A glutamate on a helix stands out at this site on an alpha/beta hydrolase, because its carboxylate can take part in a salt bridge and a hydrogen bond at once. The site also offers a helical phenylalanine and several loops that mix nonpolar surface with exposed backbone.

Target sequence: MEYSILIVPGLGDSTTGHWQDNWLHHFPNAKKVIQDNWNQPQLQDWLTNLNTTIKSIDTPIVIVAHSLAVSLVAHWSQQNDTSKIAGALLVAPADVESPAHTPEEIWNFAPIPLNKLNYPSIVITSDNDPYISVERAEYLSKNWRSRFYNVGSKGHLNFASNLGLWEEGQEILQDLLLQIAQNKK

The binder was a 120-residue nanobody (VHH), starting from: QVQLVESGGGLVQAGGSLRLSCAASGFPLSHYDMAWFRRAPGKEREFVAYIGVLGDTTEYTDSVKGRFTISRDHAKNTVSLQMNSLRPEDTAVYYCAKLLDSGPTKAAYWGQGTRVTVSA

Predicted complex (target, then binder):
């Protein structure tokens, strides 16, 4: 199957040491969404850049989003034709609706859209993620009609989680790719 | 208003110890990964130590492992760097940093720094 992997980083970008950066350099078919201001995200600016990047890709797209970017993808999917999206890996959604537990920089992405996603998706959560409860992550996955995968106590699945190339994450990605291939039949 | 204020720097002889402190105001420290960076004379800023939101994840640059300890105190909204067995090459301005998901190579906000001088 010929597709592009689209890496969508969250608040602060995903650079050296982050599994998303490792994946960007590991997979030859990976591309990354570039935002103008990683440290002060604004929903409309981020939607514009995501949309422009998606439009620039001529192949089917597998989205790989982390944290704030999971909410971004939900917002984008509600407002746009998703026919180019083959599937999405939605890693460690940050609960932008929980000001008591999250950085204020992400709150402008609330409310999180709850519309079902019209493509195969997997939500990955961690038991001890400081930015979302497991129950909240599962609630989002049910509304989006995503499969739900708990990887144990791995923090926010960011730099601090020290995942390297994240072999378990790659196995889950392969499971998603198999689902995508089967659905094309 | 977001502020990070470092303190505790000064002059110390090689082999000595210092404890740096970083007071955060305008945001809850408990929501962010935090780090210490340093800039030696004539060099670029470099990563020193990192502490994750959960507090049980720490990382250090190789040259300070075993000598420096990062910690945080949520009640005081502070991050500290205990520096033991100091060497002349540890001489630098030390900065506290608020990190986002990017990890320690790219800080979102910096303090003004505190100067540490280690004499031979």

All structures and outcomes here were computed by a prediction model, not measured, so real binding may differ. Residues are numbered sequentially along each chain, not by an antibody scheme. Every mutation was made in the binder and judged against the best design so far.

## Mutant 1: position 31

His31 to Leu, in CDR1, gave a better predicted binder and was kept. Histidine had hydrogen-bonded to the backbone of target Ala100 and Thr102. Leucine gave up those bonds but still lay against target His101 and Thr102, and its backbone still bonded to target Tyr131. Nonpolar contact apparently served this loop better than the side-chain hydrogen bonds had.

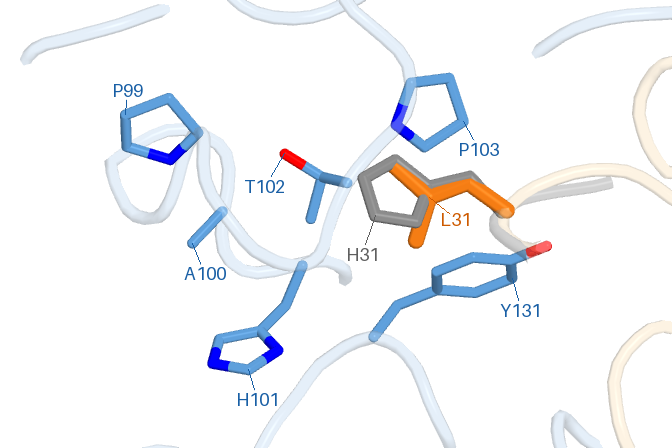
His31 to Leu beside target Ala100, His101, Thr102 and Tyr131, with the old side chain gray, the new one orange and target residues blue. Here and below, any dashes link polar atoms that lie close in one sampled model; a bond that most other predictions lack is treated as absent in the text.

## Mutant 2: position 32

Tyr32 to Met, next along CDR1, scored far below the best design so far. Tyrosine had rested on target Pro103 and Glu105, the helical glutamate, and hydrogen-bonded to the latter. With methionine, the complex could not be modelled reliably. A flexible thioether is probably a poor substitute for a flat ring bearing a hydroxyl.

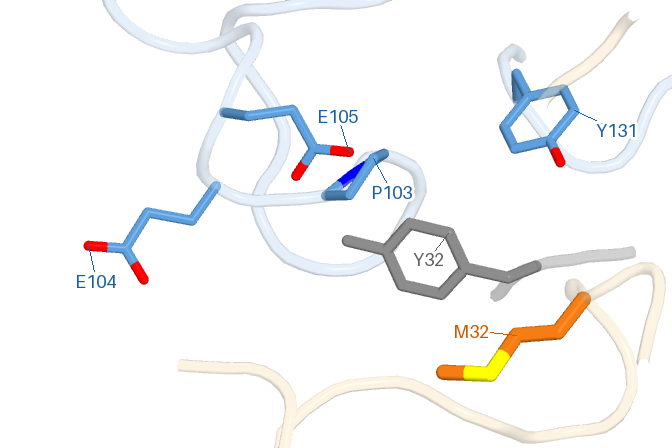
Tyr32 to Met near target Pro103, Glu104, Glu105 and Tyr131.

## Mutant 3: position 100

In CDR3, Leu100 to Asp was predicted to impair binding severely. Leucine had covered target Leu11, Gly12 and Asn39, whereas the mutant found no dependable placement. A short, charged side chain presumably costs too much to bury against this partly nonpolar patch.

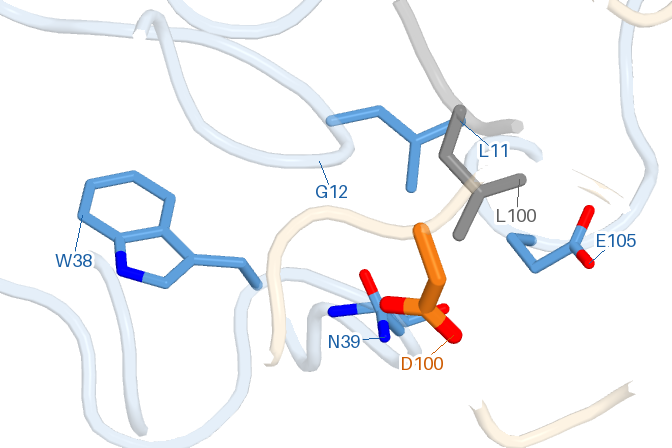
Leu100 to Asp, laid onto the earlier design's pose, near target Leu11, Gly12, Asn39 and Glu105.

## Mutant 4: position 59

Glu59 to Leu, in CDR2, was superior by the score and was carried forward with Leu31. Glutamate had only grazed target Phe159 and Asn162, while leucine settled against that phenylalanine's ring. Matching an aromatic surface with hydrocarbon likely outweighed the loss of contact between binder Tyr50 and target Ala160.

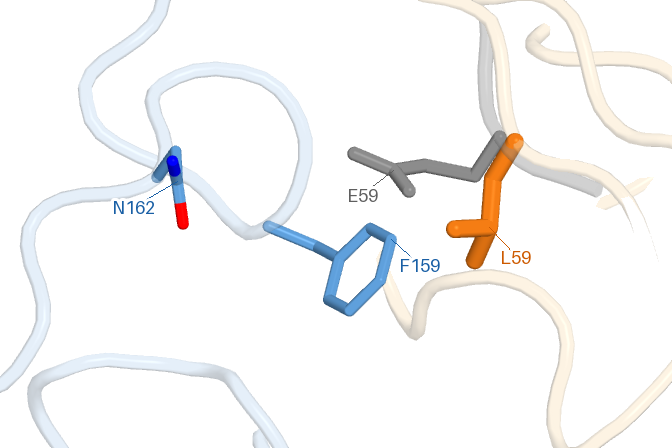
Glu59 to Leu beside target Phe159 and Asn162.

## Mutant 5: position 108

Ala108 to Ile, in CDR3, left predicted binding about the same, so alanine stayed. The larger side chain leaned on target Asn39, which alanine had scarcely reached. Extra hydrocarbon against a polar amide seemed to offer little.

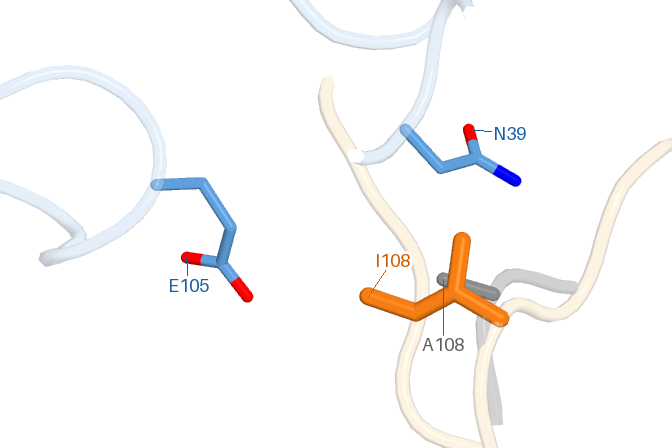
Ala108 to Ile near target Asn39 and Glu105.

## Mutant 6: position 102

Ser102 to Ile made a much poorer predicted binder. This CDR3 serine had sat against target Gly12, with a backbone hydrogen bond to target Thr15. Isoleucine touched target Gly12 and Asp13, but both it and binder Thr105 lacked the earlier bonds to target Thr15. Its bulk may have displaced a closely fitted polar stretch.

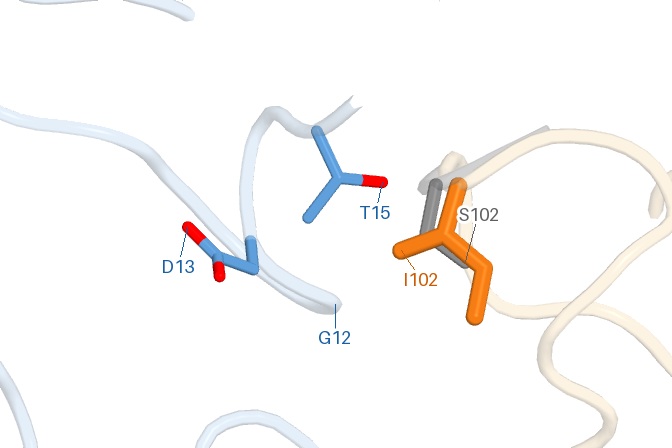
Ser102 to Ile beside target Gly12, Asp13 and Thr15.

## Mutant 7: position 107

Ala107 to Gln, also in CDR3, was inferior by the score. Both residues merely brushed target Asn39, so the added amide found no firm partner. Meanwhile, binder Thr105 lost its hydrogen bond to target Thr15, which suggested an indirect cost through the loop's shape.

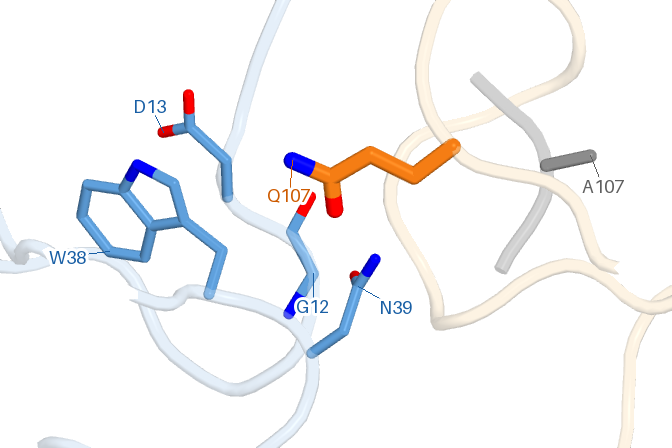
Ala107 to Gln near target Gly12, Asp13, Trp38 and Asn39.

## Mutant 8: position 31

Leu31 to Phe scored about level with the best design so far, and leucine remained. The ring kept leucine's contacts and spread onto target Ala100 and Pro103. However, binder Tyr32 no longer rested on target Glu105, nor binder Ser102 on target Gly12. The gains and losses may have cancelled out.

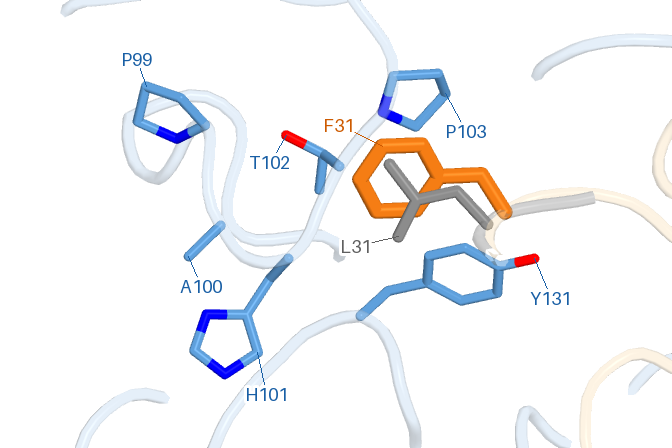
Leu31 to Phe along target Pro99 through Pro103 and beside target Tyr131.

## Mutant 9: position 102

Ser102 to Arg was predicted to impair binding. Arginine stayed against target Gly12 and hydrogen-bonded to its backbone, but the bonds from binder positions 102 and 105 to target Thr15 disappeared. Binder Tyr32 also lost its packing with target Glu105. As with isoleucine, a larger residue seemed to upset the local hydrogen bonding.

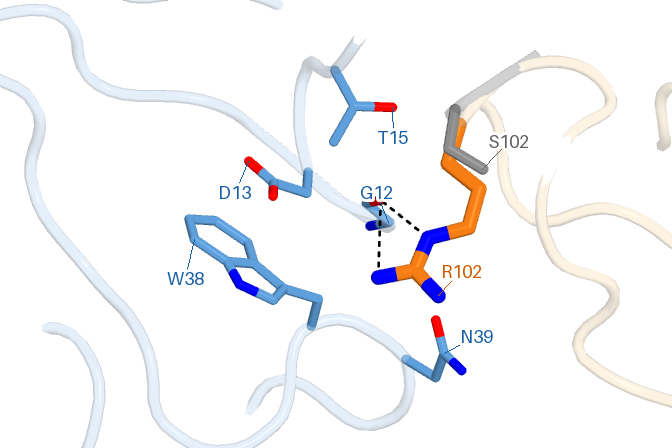
Ser102 to Arg near target Gly12, Asp13, Thr15 and Trp38.

## Mutant 10: position 98

Lys98 to Arg, at the base of CDR3, scored below the best design so far. Either residue formed a salt bridge with target Glu105, but with arginine, packing was lost between binder Tyr32 and that glutamate and between binder Ser102 and target Gly12. Since the charge was unchanged, the broader guanidinium group may have fitted less well.

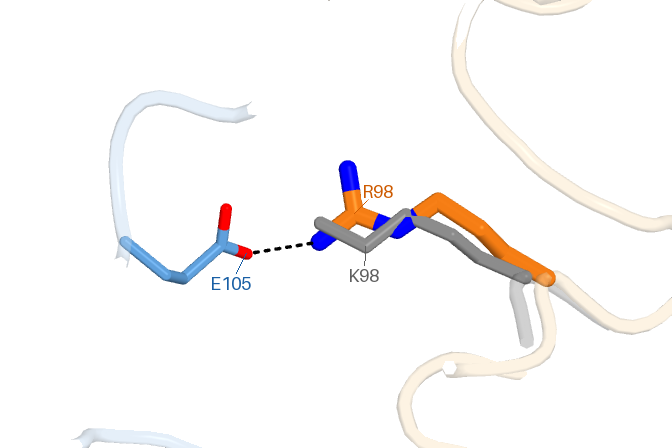
Lys98 to Arg beside target Glu105.

## Mutant 11: position 53

Val53 to Phe, in CDR2, was far inferior by the score. Valine had nestled against target Pro130, and the mutant gave no trustworthy arrangement of the two proteins. The ring may have been too large for the space, although there were no reliable contacts to confirm this.

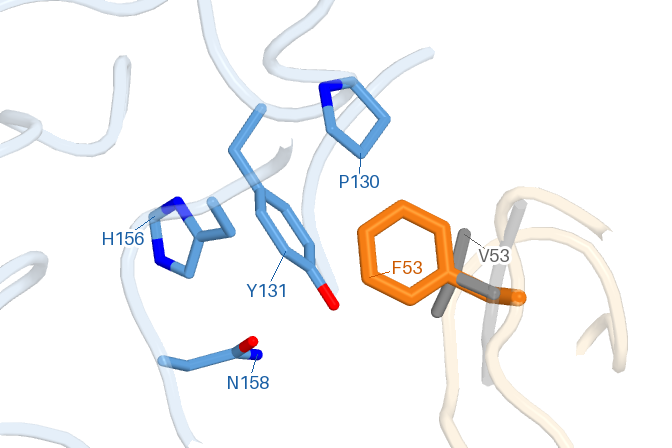
Val53 to Phe near target Pro130, Tyr131, His156 and Asn158.

## Mutant 12: position 33

Changing Asp33 to Tyr in CDR1 produced a poorer predicted binder. Aspartate had only skimmed target Asn158, whereas tyrosine reached target Phe159 and Ala160. In exchange, binder Leu59 came off that phenylalanine, and binder Thr57 lost both its packing and its hydrogen bond with that alanine. The new ring appeared to compete with CDR2 for the same surface.

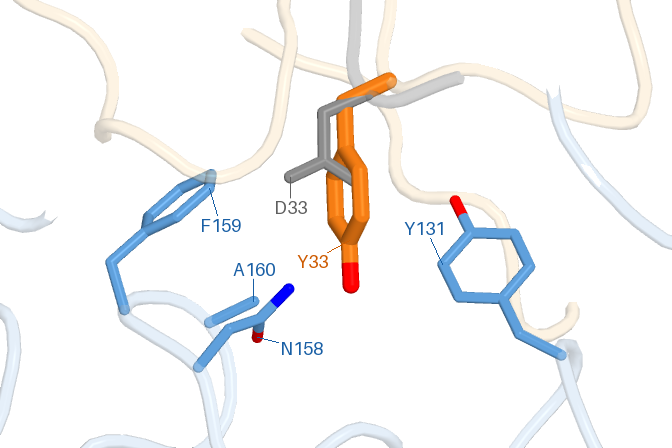
Asp33 to Tyr near target Tyr131, Asn158, Phe159 and Ala160.

## Mutant 13: position 104

Pro104 to Phe, in CDR3, was predicted to impair binding greatly. Both residues lay against target Phe159. Binder Tyr50 regained contact with target Ala160, but binder Thr57 lost its hydrogen bond to that residue's backbone, and binder Ser102 left target Gly12. Crowding was a plausible cause, though these shifts did not fully explain so large a drop.

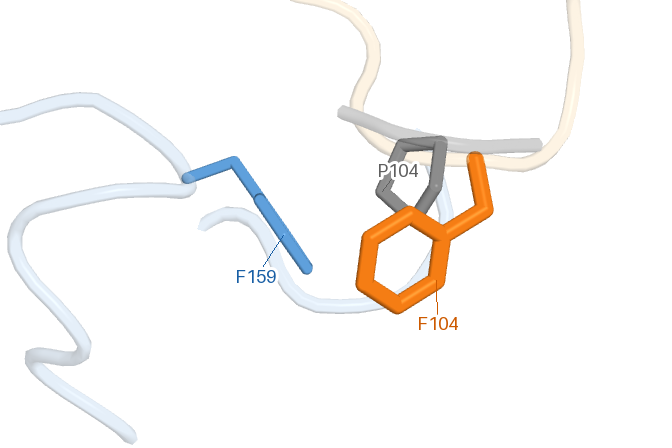
Pro104 to Phe beside target Phe159.

## Mutant 14: position 32

Tyr32 to Asn scored far below the best design so far. Asparagine hardly reached target Pro103 and Tyr131 and made none of tyrosine's contacts with target Glu105. Binder Tyr50 shifted from target Phe159 to Ala160, and hydrogen bonds to target Ala160 and Thr15 vanished, while binder Tyr109 gained one to target Gln40. Together with the methionine result, this suggested that the position needed tyrosine's combination of reach, ring and hydroxyl.

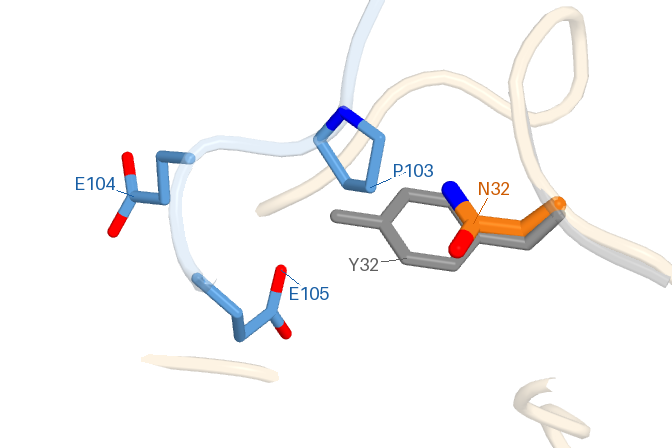
Tyr32 to Asn near target Pro103, Glu104 and Glu105.

## Mutant 15: position 104

Pro104 to Gly made no clear difference to the score and was not kept. Glycine retained only a glancing contact with target Phe159. Nearby contacts rearranged: binder Asp101 traded packing with target Asn158 for contacts with target Leu11 and Ser67, and binder Ser102 let go of target Gly12 and Thr15. The position apparently tolerated less bulk much better than more.

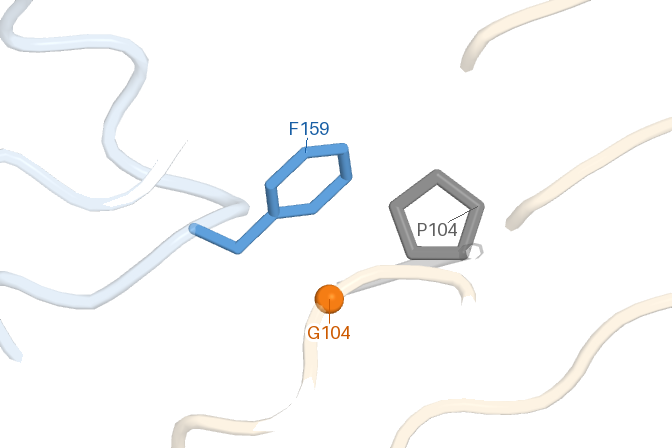
Pro104 to Gly beside target Phe159, with the old binder laid onto the new pose.

## Mutant 16: position 100

Leu100 to Tyr was predicted to improve binding and joined Leu31 and Leu59 in the best design so far. Tyrosine kept leucine's contacts with target Leu11 and Asn39, extended to target Gly12 and Glu105, and hydrogen-bonded to the glutamate. Its ring probably preserved the nonpolar cover while carrying a donor to the carboxylate.

Changes nearby may also have contributed. Binder Asp101 gained contact with target His66 and a backbone-to-backbone hydrogen bond with target Phe159. Binder Ser102 exchanged its packing with target Gly12 and its own backbone's bond to target Thr15 for a bond to the backbone of target Asp13.

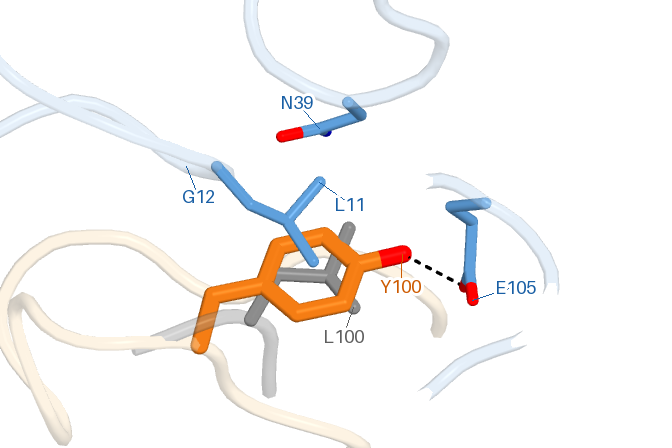
Leu100 to Tyr among target Leu11, Gly12, Asn39 and Glu105.

## Mutant 17: position 100

Tyr100 to Pro yielded a far poorer predicted binder. Of tyrosine's partners, proline touched only target Gly12, and binder Asp101 lost its new contacts with target His66 and Phe159. Binder Ala108 came against target Asn39 without making up the difference. Proline likely left the patch uncovered and may also have distorted the CDR3 backbone.

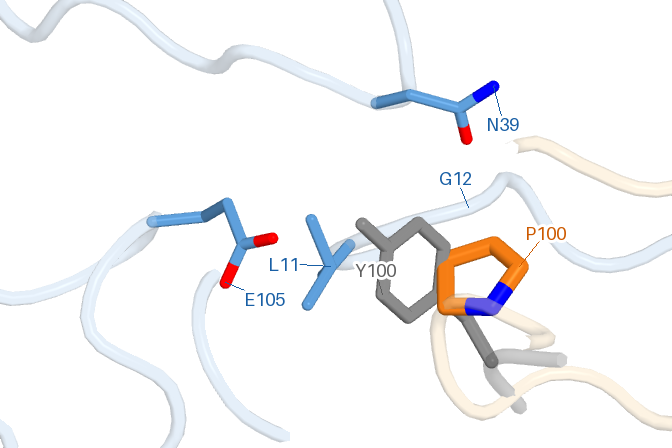
Tyr100 to Pro among target Leu11, Gly12, Asn39 and Glu105.

## Mutant 18: position 54

Leu54 to Gly, in CDR2, was greatly inferior by the score. Leucine had rested on target Pro130, while glycine made no lasting contact. Binder Thr57 also lost its hydrogen bond to target Ala160, and binder Lys106 its packing with target Asp13. Removing the side chain probably both exposed the proline and loosened the loop.

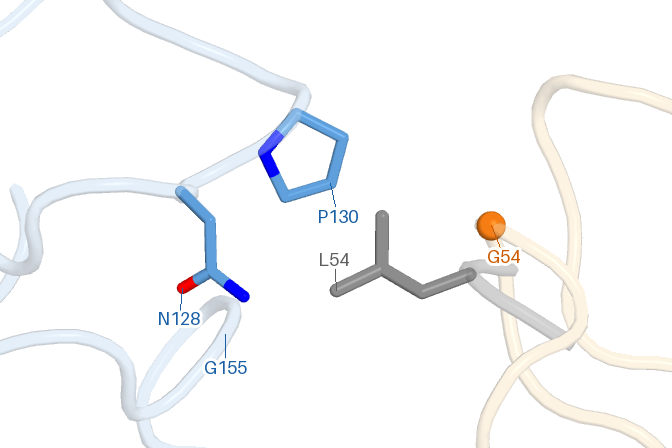
Leu54 to Gly near target Asn128, Pro130 and Gly155.

## The best design and what the predictions favor

The best design overall combined His31 to Leu, Glu59 to Leu and Leu100 to Tyr. It scored far above the start, and its interface was predicted with confidence.

Final sequence: QVQLVESGGGLVQAGGSLRLSCAASGFPLSLYDMAWFRRAPGKEREFVAYIGVLGDTTLYTDSVKGRFTISRDHAKNTVSLQMNSLRPEDTAVYYCAKLYDSGPTKAAYWGQGTRVTVSA

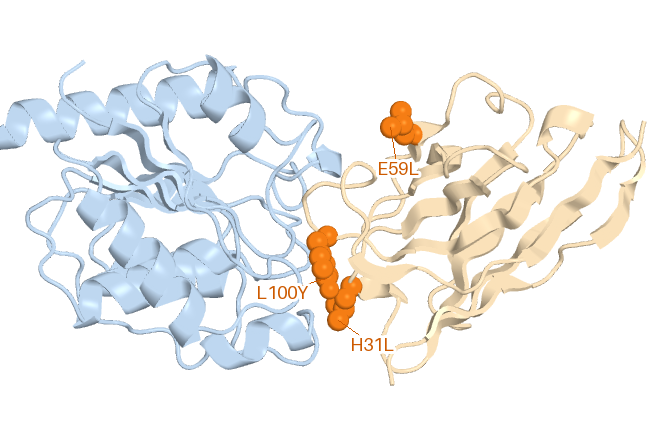
The final complex, with the target pale blue, the binder pale orange and the side chains that differ from the start as orange spheres.

The predictions favor surrounding target Glu105 with a salt bridge from binder Lys98 and hydrogen bonds from binder Tyr32 and Tyr100, whose rings also cover target Pro103 and Leu11, respectively. Elsewhere they favor medium-sized nonpolar side chains: binder Val53 and Leu54 on target Pro130, binder Leu59 on target Phe159, and binder Leu31 along target His101 and Thr102, where phenylalanine did about as well. Against target Asp13 through Thr16, the preferred binder keeps small, polar Ser102 and Thr105 for hydrogen bonds and Lys106 for a salt bridge, although the last two were never varied.

In the binder, the predictions argue against added bulk at positions 33, 53, 102, 104 and 107, aspartate or proline at 100, glycine at 54, arginine at 98, and methionine or asparagine at 32. Extra contact alone did not ensure better predicted binding, so each gain is best weighed against what the rest of the interface loses.